Mutating a nanobody against a Leptospira regulatory protein

The starting design was a nanobody (VHH) modelled against a mainly helical face of its target, a predicted sensory transduction regulatory protein from Leptospira, or possibly one domain of it. All structures and binding effects here were computed and would need experimental confirmation. Numbering is sequential along each chain and follows no antibody scheme.

Target sequence: MKDILIVEDNAIVAIHLRMFLEINGYKVVGKFAKGLEAISFIESRIPDLILMDIMLDDEINGIDIVRMIRAFTQVPVIFMSALTDQETFDQLEKLSNIKLAKKPFVEDTLLQMIQSVTNS

Starting nanobody: DVQLQESGGGLVQAGGSLRLSCAASGSILSLIYVGWWRQAPGKEREFVARIIGRGIIKLADSVKGRFTISIDSAENTLALQMNRLKPEDTAVYYCFAFDDGYYWGQGTQVTVSS

This is the structural model for those sequences.
Amino acid sequence: MKDILIVEDNAIVAIHLRMFLEINGYKVVGKFAKGLEAISFIESRIPDLILMDIMLDDEINGIDIVRMIRAFTQVPVIFMSALTDQETFDQLEKLSNIKLAKKPFVEDTLLQMIQSVTNS
Amino acid sequence: DVQLQESGGGLVQAGGSLRLSCAASGSILSLIYVGWWRQAPGKEREFVARIIGRGIIKLADSVKGRFTISIDSAENTLALQMNRLKPEDTAVYYCFAFDDGYYWGQGTQVTVSS
Repeated sequence: MKDILIVEDNAIVAIHLRMFLEINGYKVVGKFAKGLEAISFIESRIPDLILMDIMLDDEINGIDIVRMIRAFTQVPVIFMSALTDQETFDQLEKLSNIKLAKKPFVEDTLLQMIQSVTNS
Repeated sequence: DVQLQESGGGLVQAGGSLRLSCAASGSILSLIYVGWWRQAPGKEREFVARIIGRGIIKLADSVKGRFTISIDSAENTLALQMNRLKPEDTAVYYCFAFDDGYYWGQGTQVTVSS
């Protein structure tokens, strides 16, 4: 069973993602609205996958968090975004072991993406 | 860009104290994340303590109440005060920083004898 961390500031989206993942056989080991909470969790425990909202409700966005944690882990990250401009694409291209999921999610497409980075 | 140099490691008996320092080549107060990680032989690096911004402090559960992390802005250093040391604290201690990129120091050995 793969351990998944959710970082999403919209509580309704976060609850839906947790239910969707749990129904599909994944374990949600954390669900946080703020980047500082996510950093604190990752400092103590590396999950098998992170679902990371790019825009978070604090001073450190999702891209910065992943930039930082690449110092000590290559854990796969699926970024979640409603809109992605060229500047954001350019930032994402510099990161290793990431994928981008557009909001709103098509559940089968998201599940295939999750399976592709957690299959082992 | 940022160079980090640790000092203050050594051999100490269990129950003793050490103070580690990390000197930065640029202003330490300008860094988003500064902290200490450690690596025991045969293990992965593990989190010890950090400061985010200029005051959001976290310590690992295993060191709470024994270790204190601080910034000395006058000396431009990050400090780790380690009290009541245990043999399981034996490791190479690394200074770590992040702003636009991440930076590791070379490490300083801490050995705690029983």

The nanobody gathered Y33 of CDR1, R50 and K58 of CDR2, and framework residues W37 and F47 around the target's E43. On the neighbouring helix, F96, F98 and Y102 of CDR3, with framework W104, covered target residues R67, M68, R70 and A71. Below, mutations always refer to the nanobody, and each trial was made from and compared with the template, the best design up to that point.

Trial 1 introduced I56→F in CDR2, where the isoleucine had only grazed the target's L36. The variant was predicted to be the weaker binder. The phenylalanine did rest against L36, so the contacts did not explain the decline.

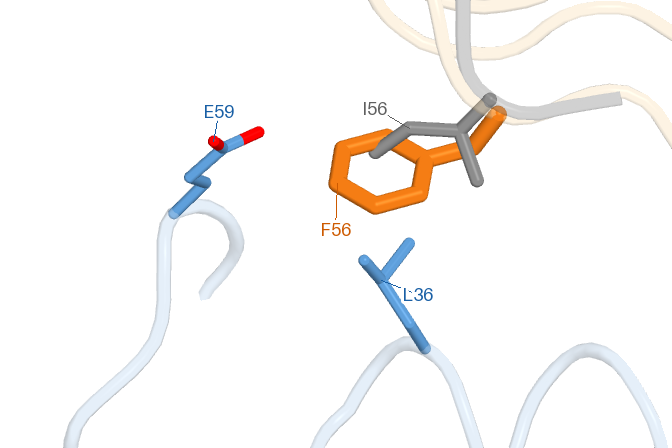
I56→F beside target L36 and E59, with the old side chain in gray, the new one in orange and target residues in blue. The close-ups each come from a single predicted structure, whose polar contacts are dashed; the description keeps to bonds found in a majority of the models.

Trial 2 tested K58→N. The lysine had formed a salt bridge with target E43, lain against S40, and hydrogen-bonded to S44 and the S40 backbone. Our model estimated that the mutation greatly diminished binding. Asparagine offered only a hydrogen bond to E43, and a new salt bridge between nanobody D100 and target R67 did not compensate. A short, neutral side chain probably could neither span these partners nor balance the glutamate's charge.

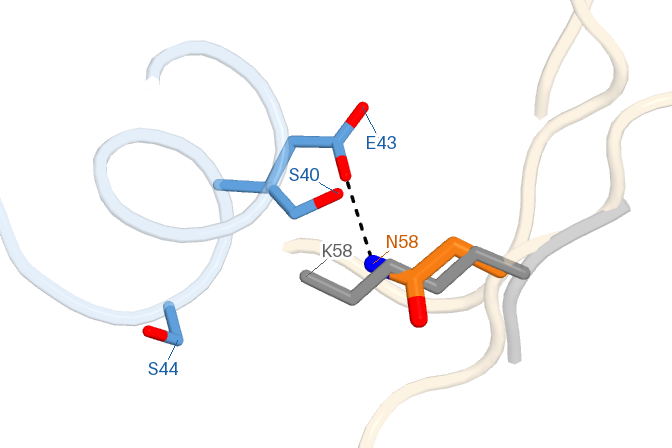
K58→N with target S40, E43 and S44.

In trial 3, F98→G removed a CDR3 ring that had rested on target R67 and M68. This seemed to reduce predicted affinity sharply, and the nanobody could no longer be placed reliably. Glycine likely left the methionine and the arginine's hydrocarbon stem uncovered, and may also have loosened the loop.

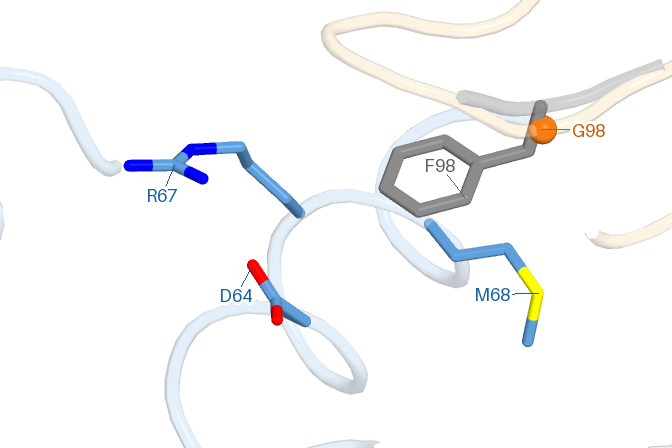
F98→G, laid onto the template's pose, with target D64, R67 and M68.

Trial 4 combined I32→L, Y33→F, R50→N and Y102→I. I32 had no lasting target contact, whereas Y33 hydrogen-bonded to target E43 and lay against it and M68. R50 formed a salt bridge with E43 and a hydrogen bond with S40, and Y102 covered R70 and A71. The variant was predicted to be by far the weaker binder, with no dependable pose. Removing both a hydroxyl and a positive charge from around E43 was a plausible cause, though no mutation could be singled out.

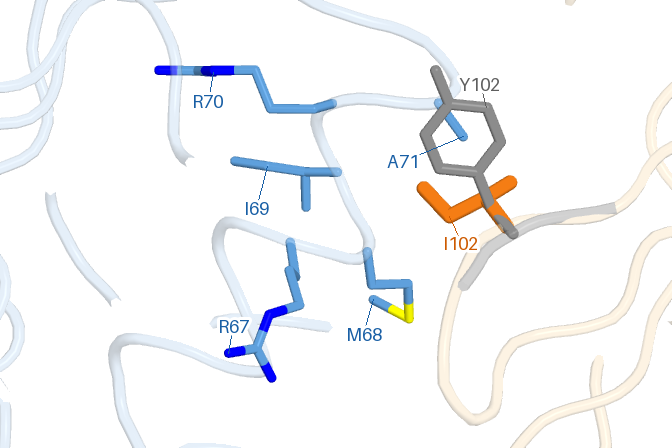
Y102→I, laid onto the template's pose, with target residues R67 to A71.

Trial 5 paired R50→G with Y102→R, again replacing a partner of target S40 and E43 and the ring over R70 and A71. The computed result was a large loss of binding, and the placement was uncertain. Glycine could not supply the salt bridge, and the new arginine may have been unwelcome near the target's R67 and R70, but the effects were not separable.

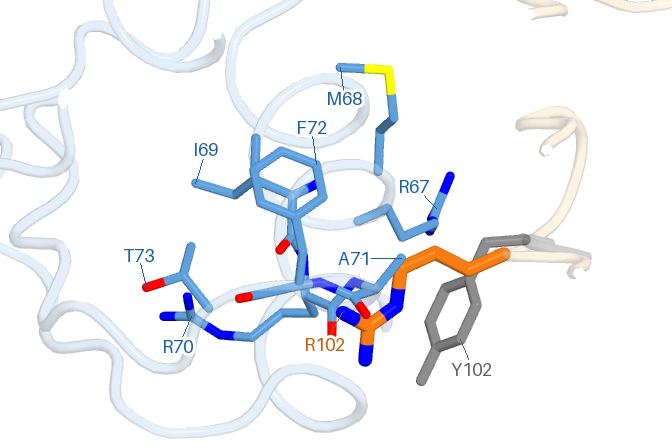
Y102→R, laid onto the template's pose, with target residues R67 to T73.

Trial 6 made I32→R alone, at the CDR1 position that had lacked a persistent contact. It appeared to enhance predicted affinity, and the variant became the template. The arginine formed a salt bridge with target D64, probably helping by extending the interface to a previously unused partner.

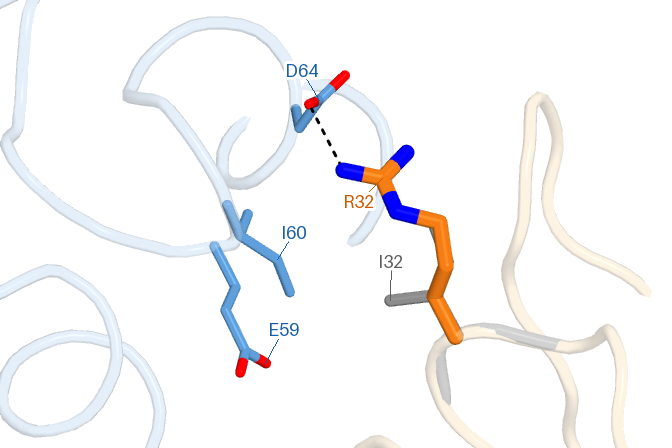
I32→R with target E59, I60 and D64.

Trial 7 brought together R32→F, R50→N, I56→K and Y102→V. The old residues had respectively paired with target D64, bound S40 and E43, brushed L36, and covered R70 and A71. This variant was predicted to be much weaker than the template. F32 lay against L36 and I60, K56 against L36, and V102 against A71, while N50 only hydrogen-bonded to E43. Nanobody W104 also lost its hydrogen bond to the A71 backbone. The missing salt bridges may have outweighed the added contacts, although blame could not be assigned to one position.

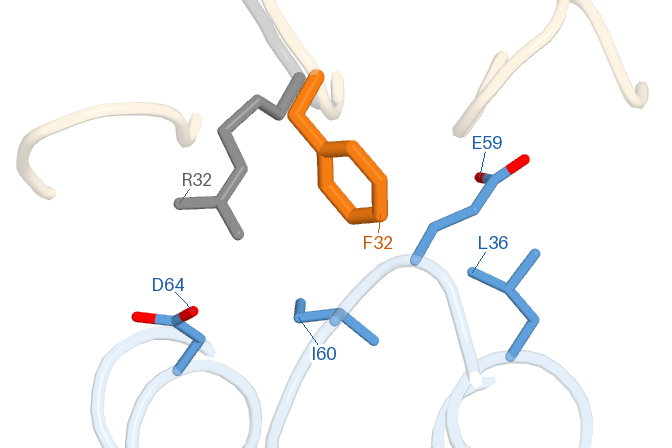
R32→F with target L36, E59, I60 and D64.

Trial 8 joined K58→R, at the lysine serving target S40, E43 and S44, with F98→M, at the ring over R67 and M68. Our model estimated a steep fall in binding. R58 reproduced the lysine's contacts, but M98 reached only M68. Among other shifts, nanobody F96 slipped off M68, and R32 approached the like-charged target R67. Losing the ring was the likelier cause, since a flexible methionine provides less flat surface.

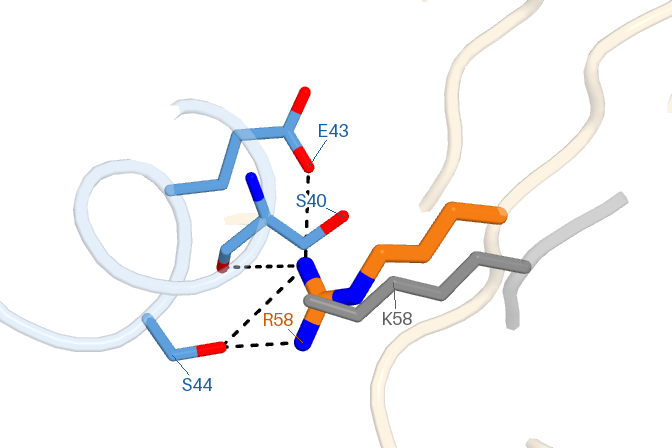
K58→R with target S40, E43 and S44.

Trial 9 combined R50→N and Y102→M, replacing the arginine bound to target S40 and E43 and the tyrosine on R70 and A71. Predicted affinity appeared to drop heavily, and no trustworthy pose emerged. The missing charge beside E43 was again a reasonable suspect, although position 102 had changed alongside it every time.

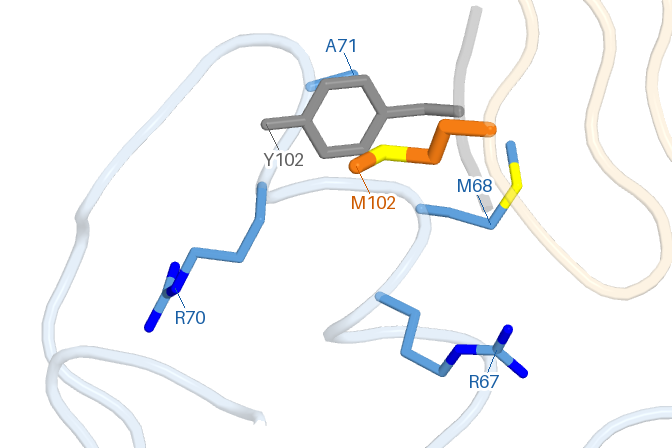
Y102→M with target R67, M68, R70 and A71.

Trial 10 paired K58→R with Y102→N, altering the lysine at target S40, E43 and S44 and the ring on R70 and A71. The variant was predicted to be the stronger binder, and both mutations passed into the template. R58 preserved the lysine's interactions, while N102 lay against M68 and A71 and hydrogen-bonded to the backbone of R67 and M68. Nanobody D100 gained a backbone hydrogen bond with R67 and I52 reached target I39, although W104 lost its hydrogen bond and R32 drew near R67. A compact amide may have suited the helix backbone better than a bulky ring, but neither mutation was tested alone.

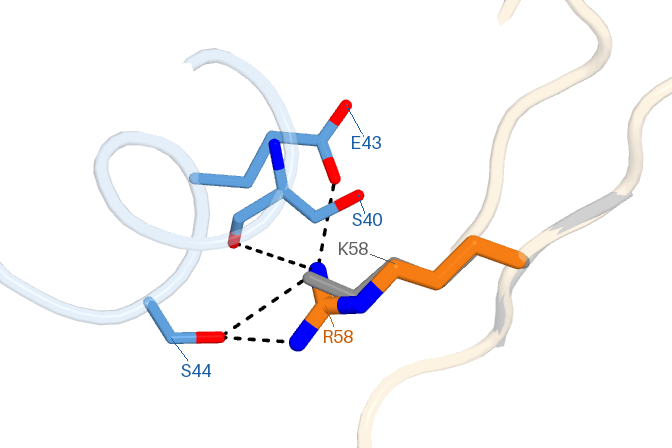
K58→R, made together with Y102→N, with target S40, E43 and S44.

Trial 11 introduced G53→L and I57→T at CDR2 positions that had made no consistent target contact. Our model estimated essentially unchanged binding, so the template stood. L53 reached the target's loop residue E59, while T57 remained unengaged.

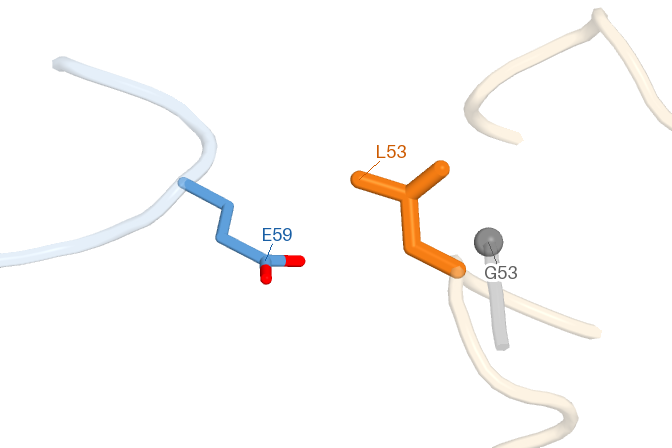
G53→L with target E59.

Trial 12 tested G53→L by itself, at the same uninvolved glycine. It seemed to leave predicted affinity intact and was not retained. The leucine lay against target L36 and E59, suggesting that this edge had room for a side chain but offered little reward for filling it.

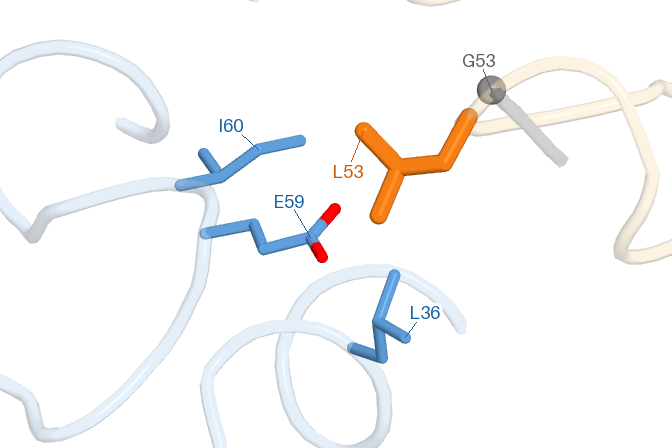
G53→L with target L36, E59 and I60.

Trial 13 combined G53→L with D100→G, changing the idle glycine and a CDR3 aspartate that had a backbone hydrogen bond with target R67. The variant was predicted to be neither stronger nor weaker, and the template was kept. L53 again met E59, G100 only skimmed R67, and nanobody R32 no longer crowded that arginine. Either the hydrogen bond mattered little or reduced repulsion offset its loss.

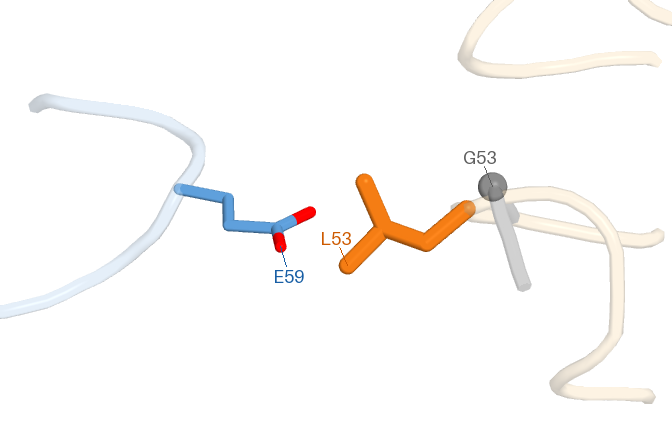
G53→L, made together with D100→G, with target E59.

Trial 14 made R32→H, replacing an arginine that paired with target D64 but sat close to R67. The model indicated diminished binding. Histidine rested on E59 instead, and nanobody I56 took over from I52 against target L36. Being shorter and mostly neutral, histidine probably gave up the salt bridge without enough packing in return.

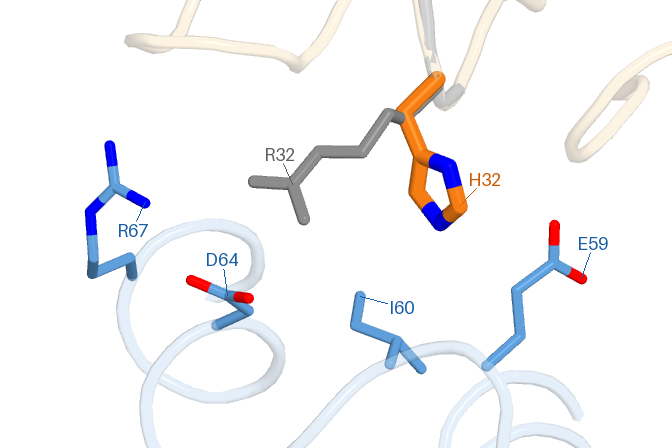
R32→H with target E59, I60, D64 and R67.

Trial 15 paired R32→K with Y33→A, changing the partner of target D64 and the tyrosine that engaged E43 and M68. Together they appeared to cut predicted affinity severely. K32 scarcely reached D64, A33 kept only the M68 contact, and nanobody D100 lost its hydrogen bond with R67. Both acidic target residues had lost support, and either loss could have contributed.

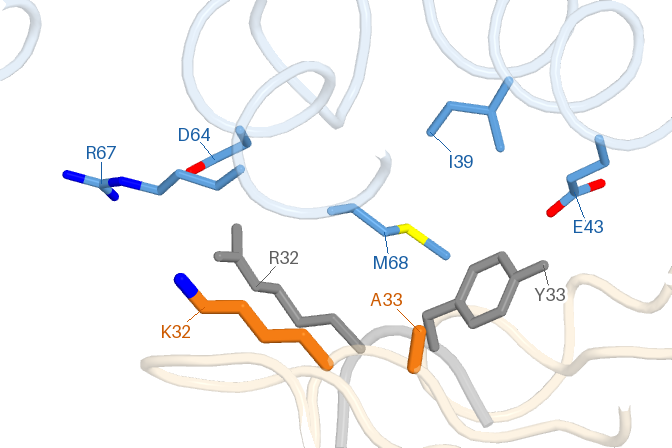
Y33→A and R32→K with target I39, E43, D64, R67 and M68.

Trial 16 combined R32→F, G53→L, R54→A and G55→R. R32 had paired with target D64 near R67, while the CDR2 residues had no sustained contacts. The variant was predicted to be the stronger binder and became the template. F32 lay against the target loop at E59 and I60, L53 met E59, and R55 just brushed it. A54 made no contact, and nanobody I52 left target I39. Covering the loop while removing a positive charge near R67 may have repaid the lost salt bridge. G53→L alone had been neutral, but the credit could not otherwise be divided.

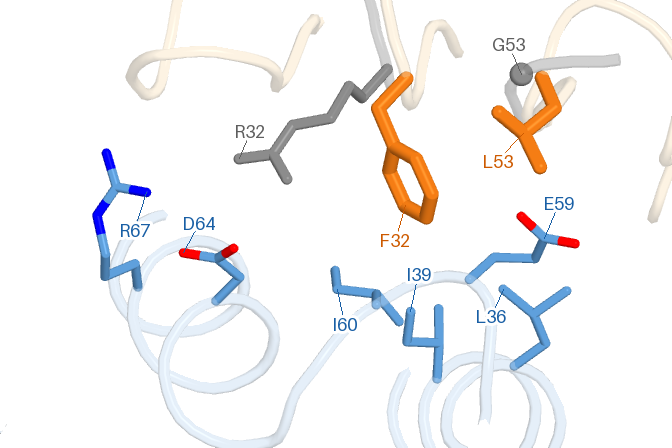
R32→F and G53→L with target L36, I39, E59, I60, D64 and R67.

This variant was the best overall, with a confidently modelled interface and predicted binding far better than that of the start. It differed from the starting design by I32→F, G53→L, R54→A, G55→R, K58→R and Y102→N.

Final nanobody: DVQLQESGGGLVQAGGSLRLSCAASGSILSLFYVGWWRQAPGKEREFVARIILARIIRLADSVKGRFTISIDSAENTLALQMNRLKPEDTAVYYCFAFDDGNYWGQGTQVTVSS

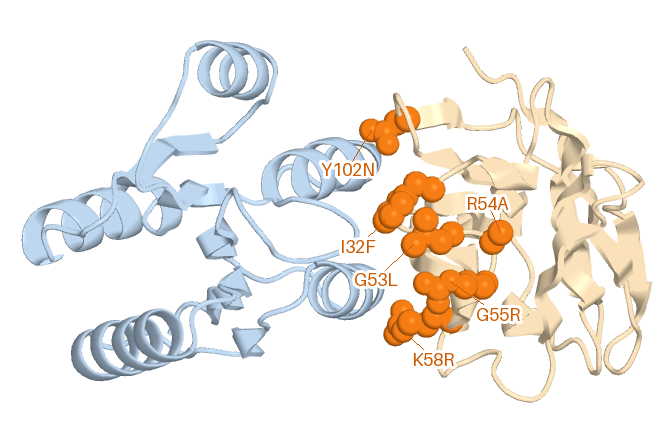
The final complex, with the target in pale blue, the nanobody in pale orange and side chains that differ from the start as orange spheres.

The predictions favored a binder that surrounded target E43 with long, positive side chains and a hydrogen-bonding ring: arginine at nanobody position 50, lysine or arginine at 58, and tyrosine at 33. The basic residues also served target S40 and S44. On the other helix, they favored aromatic cover for target R67, M68 and A71, especially from nanobody F98, supported by F96 and W104. Position 102 accommodated an asparagine that bonded to the target backbone. Position 32 did well either as an arginine reaching target D64 or, alongside CDR2 mutations, as a phenylalanine on E59 and I60.

The predictions argued against short, neutral replacements around E43 and against losing the ring at 98, although only K58→N and F98→G showed these effects in isolation. They also disfavored histidine at 32 and phenylalanine at 56. Extra bulk near target L36 and E59 brought no computed gain by itself, so a new contact was not sufficient evidence of a better design.